# Mutations in a minibinder against a Stentor coeruleus lipid-recognition domain

The target was the MD-2-related lipid-recognition domain-containing protein of Stentor coeruleus.

Target sequence: MKTIILVSILIVFAFAEQNEYGIGQSCDSTTPFVVSNFAVDPFPPTAGVQMNVNMYGTFSKDTYVSDISVRTRLNGGAWSYKYIDVGQTFKYGQVYTFAFPVTAGSTSGLYETQVRLESKEGSPFSCWDFSYHIA

Starting binder sequence: SEHEEALELMRTFLDMLRAILARGEPTEEEVDELYGRFKFRLGVAEERAREAGNGETLRQLAEYKREFTALFEIAMREARELAAARAQ

The two are predicted to dock like this:
């Protein structure tokens, strides 16, 4: 049956896209730090476990990165913010991995986390979004 | 200098909060995000001033902290009152 084959192909494409970039997808800001891989370990997390995040990409222009902002919300609620100091200039074409911990929530529900590189004033240079469920 | 740049950044955040209040109709999300960013950058600036023994910068940072916190309380109260009114 052709329908069964199409469903199998769609499942493979979905997994391949996720595996190609790792976990999650870009959000509303994709330059000048163009993410090509986003890894989280362990994933999915259990309640309260530290996730080791590795965000790999390339700078498409000379950029001073002030900080990494990490914001998380539970079940579409209010955002909770954490910041990591960077204070470093990156060059056009430079490849870099931003590595940092994110502690998983302990309350059951659906968590959404957005990771952004930012200027001193909070203007985004990159945005990556991933989600996980805590039982 | 590093300390002068940090003080200028604190002033920039204070001006941003003033602009939110002047515009009117603040949201809890925007006010809370700005406050979180202010506290983060203030904390970094305080640590660097402390390491350098720069008491004058610490005094000025404390002044910015007091002023920002006062305006934050005003902005957040207004945002919460507006949200409550719209929920009716």

All structures and binding outcomes described here were predicted by computation rather than measured.

## Trial 1: E5F

Binder E5, in helix 1, formed a salt bridge with target K120. Our model estimated that E5F greatly diminished binding relative to the starting design, which remained the current lead. The variant could not be placed reliably on the target. Phenylalanine cannot pair with the lysine's charge, which may explain the loss.

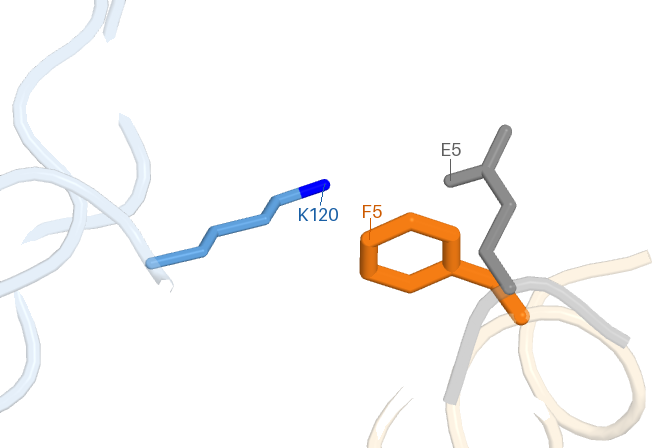
E5F beside target K120, with the old side chain in gray, the new one in orange and target residues in blue. Each close-up shows one of several predicted models, with close polar atoms joined by dashes; only those that persist from model to model count as bonds in the text.

## Trial 2: L9P

Binder L9, also in helix 1, rested against target K120. Once L9P was introduced, the binder was predicted to bind more loosely, and the mutation was dropped. No dependable binding mode emerged. Proline lacks leucine's reach and may also have distorted the helix.

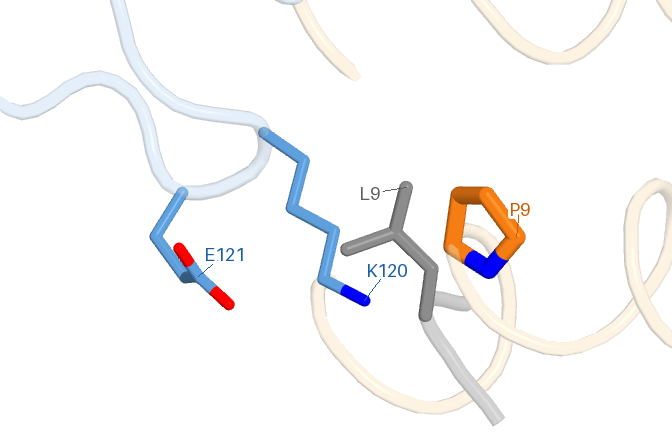
L9P with target K120 and E121.

## Trial 3: R41Q

Binder R41, in helix 2, hydrogen-bonded to target S66, including its backbone, and formed salt bridges with target D67 and D85. Carrying R41Q, the binder was predicted to bind better than the starting design and became the current lead. Q41 kept a hydrogen bond to S66 but gave up the backbone bond and the salt bridges, while binder E29 gained a hydrogen bond to target W79. The contacts do not readily explain the gain, although a shorter, neutral side chain may have let the helix settle more favorably.

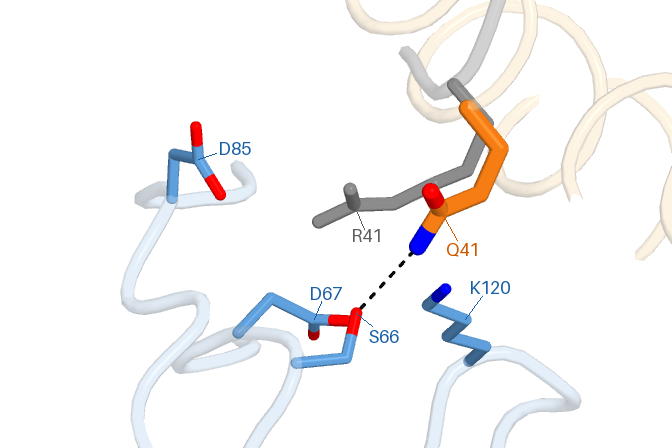
R41Q with target S66, D67, D85 and K120.

## Trial 4: F13H

Binder F13, in helix 1, lay against target E121. Following F13H, predicted binding was reduced, so F13 was retained. H13 only grazed target K120 and E121, although binder R37 gained contact with E121. The smaller, more polar ring probably covered this loop less well.

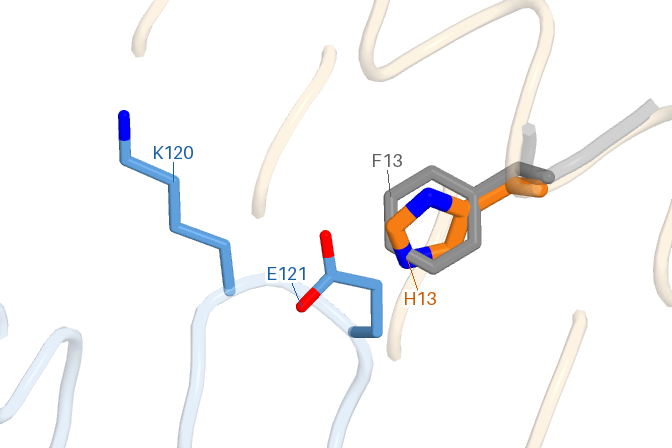
F13H with target K120 and E121.

## Trial 5: L9V

In the current lead, binder L9 contacted both K120 and E121 of the target. With L9V, the binder was expected to hold the target much less firmly, and the mutation was rejected. Its position on the target was uncertain. Valine, like proline, is shorter than leucine and less suited to a helix, so reach and helix stability may both have mattered.

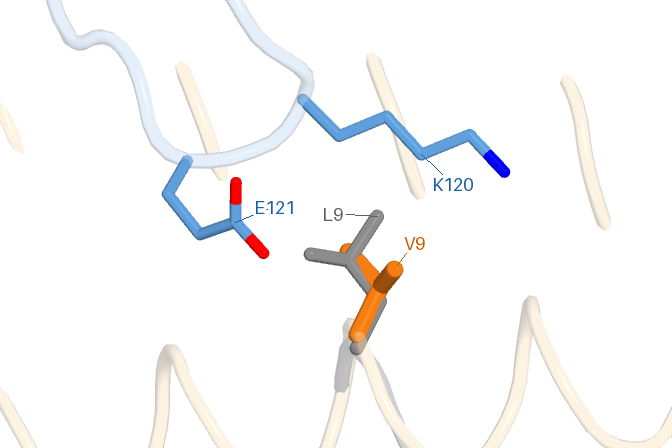
L9V laid onto the earlier design's pose, with target K120 and E121.

## Trial 6: R37T

Binder R37, in helix 2, formed a salt bridge with target E118 and leaned on target Y83 and G122, close to the like charge of target R116. Our model estimated that R37T sharply diminished binding, and the current lead stood. No reliable complex was obtained. Threonine is short and neutral, and presumably could replace neither the charge pairing nor the packing.

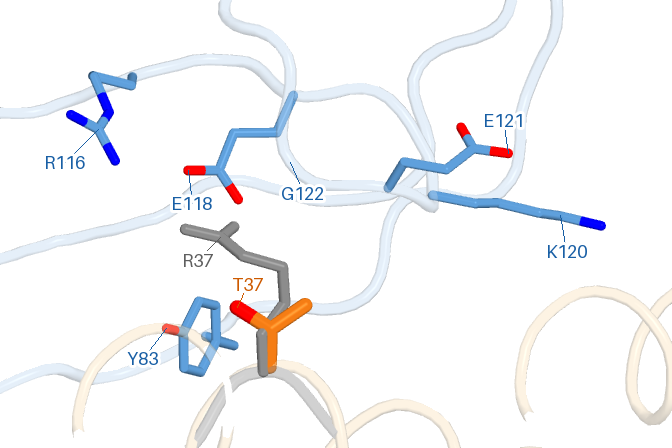
R37T laid onto the earlier design's pose, with target Y83, R116, E118, K120, E121 and G122.

## Trial 7: R37P

R37P replaced the same binder arginine, the partner of target E118, Y83 and G122. Once it was introduced, the binder was predicted to bind far more loosely, and R37 was kept. The model found no convincing placement. Besides removing the charge, proline probably strained helix 2.

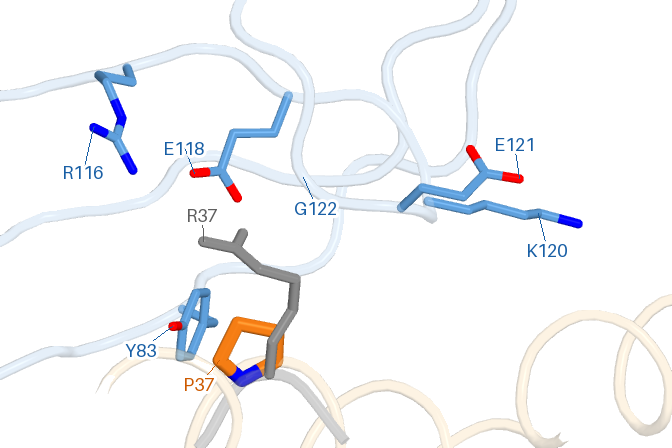
R37P laid onto the earlier design's pose, with target Y83, R116, E118, K120, E121 and G122.

## Trial 8: R37H

R37H put an imidazole ring where the binder's arginine had reached target E118. Carrying it, the binder was predicted to bind far worse than the current lead, which was unchanged. The binding mode was again unresolved. Histidine is shorter and mostly uncharged at neutral pH, so its polarity alone was apparently insufficient.

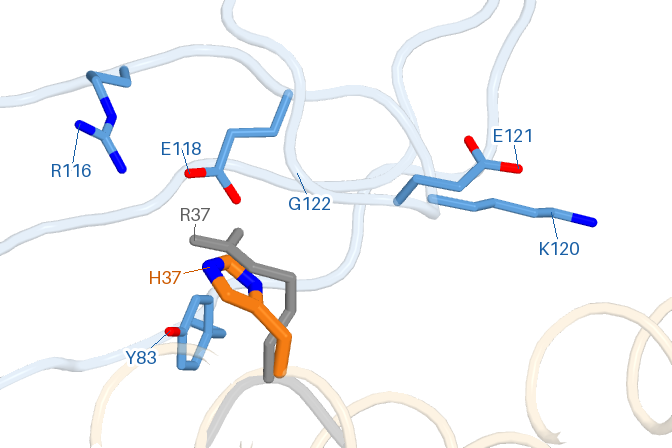
R37H laid onto the earlier design's pose, with target Y83, R116, E118, K120, E121 and G122.

## Trial 9: G36Q

Binder G36, in helix 2, made only glancing contact with target Y83. Following G36Q, predicted binding was enhanced, and R41Q+G36Q became the current lead. Q36 lay against target Y81 and Y83. Binder E33 gained a salt bridge with target R71, while binder E29 lost its hydrogen bond to target W79. Glutamine probably filled space beside the tyrosines, and it also favors a helix more than glycine does.

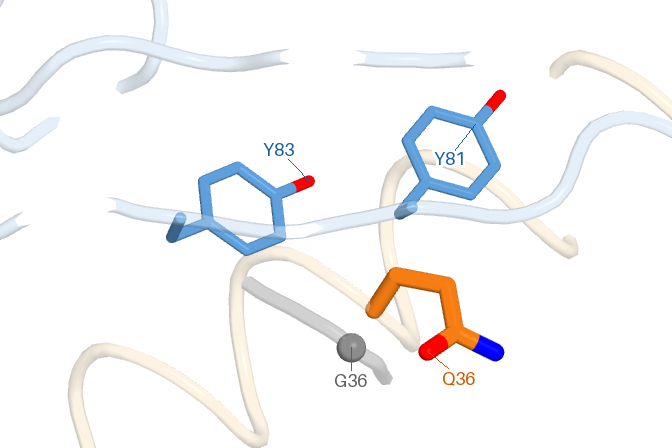
G36Q with target Y81 and Y83.

## Trial 10: K65E

Binder K65, in helix 3, had no persistent contact with the target. With K65E, the binder was expected to hold the target more firmly, making R41Q+G36Q+K65E the current lead. E65 made no lasting contact either. Binder E33 lost a salt bridge with target R116, and binder Q36 lost contact with target Y83. These changes do not account for the improvement, which may reflect an indirect effect on the binder's fold or overall charge.

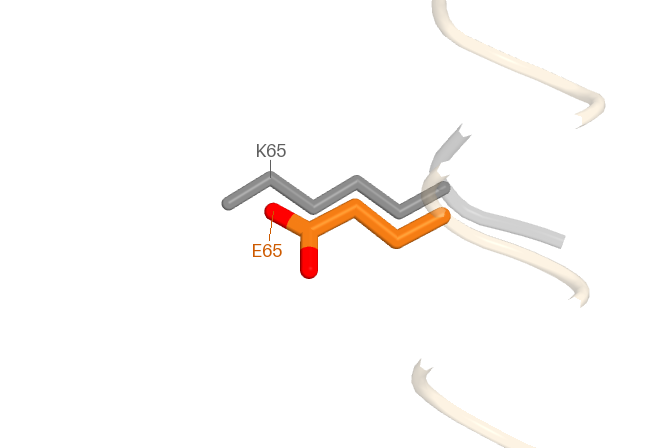
K65E, with no target residue close enough to be drawn.

## Trial 11: E33L

Binder E33, in helix 2, formed a salt bridge with target R71 and touched target Y81, near the like charge of target E118. Our model estimated that E33L greatly diminished binding, so it was discarded. L33 still met Y81, and binder Q36 and R37 gained contact with target Y83, but binder F40 lost contact with target D85. The added packing apparently could not make up for the missing bridge to R71.

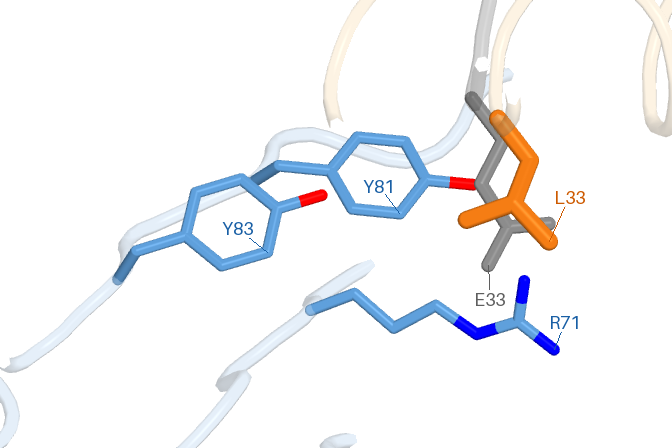
E33L with target R71, Y81 and Y83.

## Trial 12: Q36G

Binder Q36 rested on target Y81, and Q36G restored the original glycine. Once this reversal was made, the binder was predicted to bind far more loosely, and Q36 stayed. G36 merely brushed target Y83, and the bridge from binder E33 to target R71 disappeared. This mirrored trial 9 and suggested that glutamine supported the neighboring charge pair.

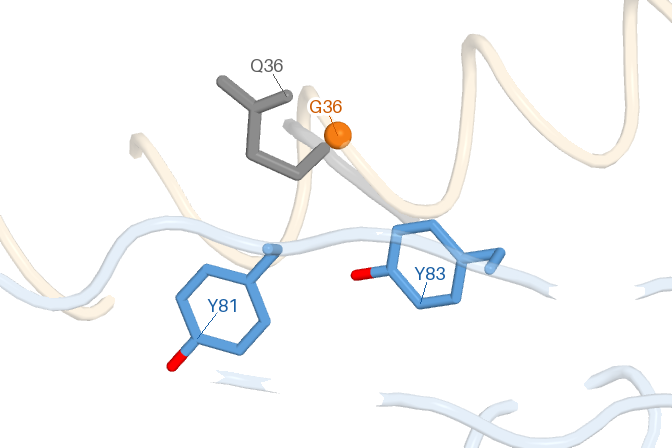
Q36G with target Y81 and Y83.

## Trial 13: E33F

E33F replaced the binder glutamate that engaged target R71 and Y81. Carrying it, the binder was predicted to bind worse than the current lead, so E33 remained. F33 contacted target Y81 and G122. Binder Q36 and R37 gained contact with target Y83, and R37 formed a salt bridge with target D67, while binder F40 and R48 both lost hold of target D85. The ring's broader packing may have softened the penalty compared with leucine, but neither could pair with the charge of R71.

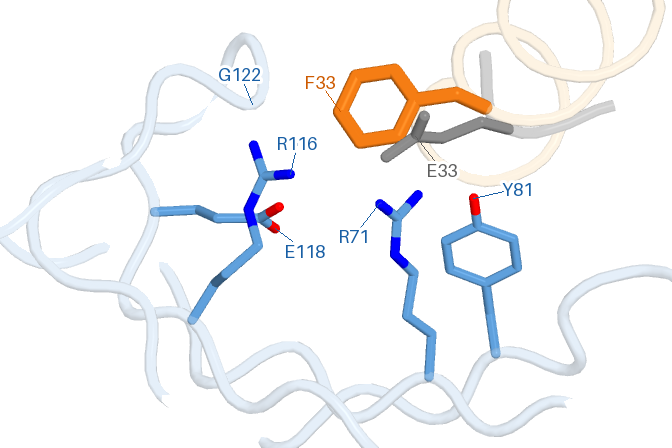
E33F with target R71, Y81, R116, E118 and G122.

## Trial 14: R37F

In the current lead, binder R37 paired with target E118 and lay against target G122. Following R37F, predicted binding was strongly reduced, and the mutation was set aside. The variant had no well-defined position on the target. Bulk without positive charge was apparently no substitute for arginine.

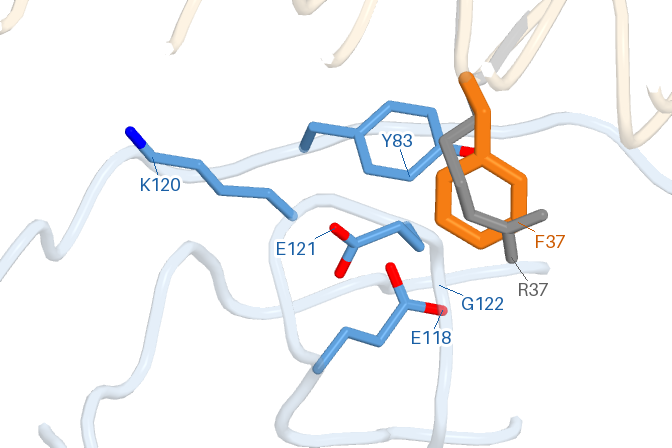
R37F laid onto the earlier design's pose, with target Y83, E118, K120, E121 and G122.

## Trial 15: Q36L

Q36L exchanged the binder glutamine lying on target Y81 for a nonpolar residue of similar size. With it, the binder was expected to hold the target much less firmly, and the current lead was kept. L36 still touched Y81, but binder E29 and E33 lost their salt bridges with target R71, and E29 lost contact with target W79. Filling the space was therefore probably not enough; glutamine's unbranched, polar side chain may better accommodate the nearby charge pairs.

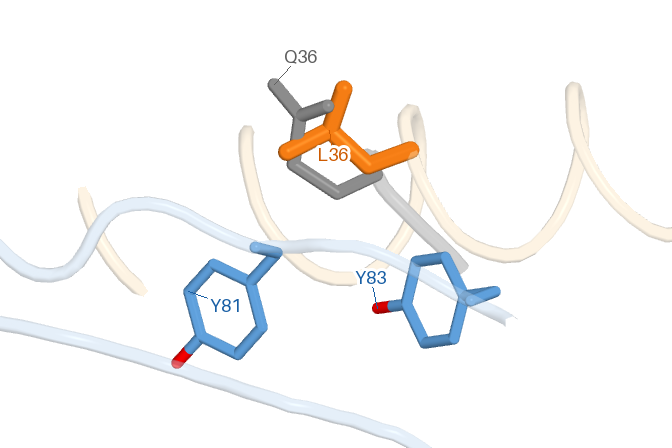
Q36L with target Y81 and Y83.

## Trial 16: D32L

Binder D32, in helix 2, only skimmed target W79 and Y81. Our model estimated that D32L markedly diminished binding, and it was not carried forward. L32 made no lasting target contact. Binder R37 gained contact with target Y83, but binder E33 lost its bridge to target R71. The aspartate may have helped indirectly, by keeping this part of the helix acidic.

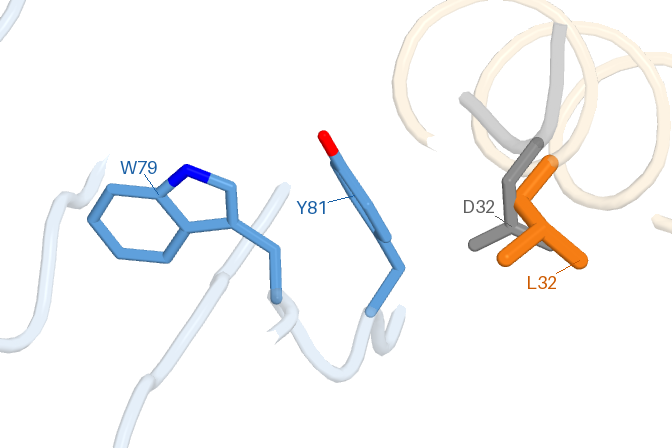
D32L with target W79 and Y81.

## Trial 17: R37A

R37A cut the binder side chain that reached target E118 and G122 back to a methyl group. Once it was introduced, the binder was predicted to bind far more loosely, leaving the current lead in place. No trustworthy complex was modelled. Because alanine suits helices well, the result pointed to the loss of arginine's charge and reach as the likely cause.

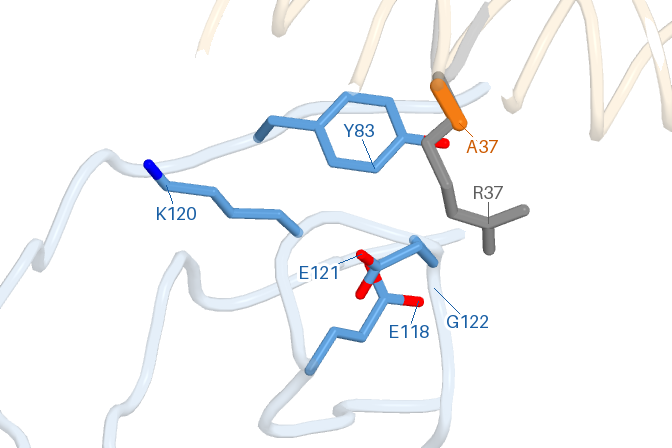
R37A laid onto the earlier design's pose, with target Y83, E118, K120, E121 and G122.

## Final design: R41Q+G36Q+K65E

The best design overall carried R41Q+G36Q+K65E. It was predicted to bind far better than the starting design, and its interface was modelled with confidence.

Final binder sequence: SEHEEALELMRTFLDMLRAILARGEPTEEEVDELYQRFKFQLGVAEERAREAGNGETLRQLAEYEREFTALFEIAMREARELAAARAQ

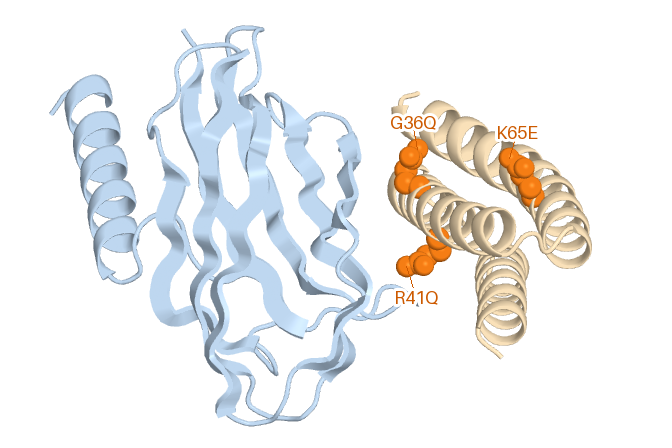
The whole final complex, with the target in pale blue, the binder in pale orange and side chains that differ from the start as orange spheres.

## What the predictions favor

The predictions favored a binder whose helix 2 laid charged and polar side chains across the target's strands. Binder R37 supplied a long, positive partner for target E118, and every replacement tried was strongly disfavored. Binder E29 and E33 offered negative charge to target R71, while Q36 rested on target Y81, where glutamine outperformed glycine and leucine. Further along, neutral Q41 was preferred to arginine beside target S66. Binder F40 covered target D67, Y83 and D85, and binder R48 paired with D85, although E29, F40 and R48 were never mutated.

In helix 1, the predictions favored the large nonpolar L9 and F13 against the target's K120–E121 loop, and glutamate over phenylalanine at position 5. Away from the interface, glutamate was preferred to lysine at binder position 65, for unclear reasons.

The changes to avoid were proline in the contacting helices, smaller residues at binder positions 9, 13 and 37, and nonpolar replacements at 32, 33 and 36. Those nonpolar replacements all removed the salt bridge between binder position 33 and target R71, and all weakened predicted binding even when they added packing elsewhere.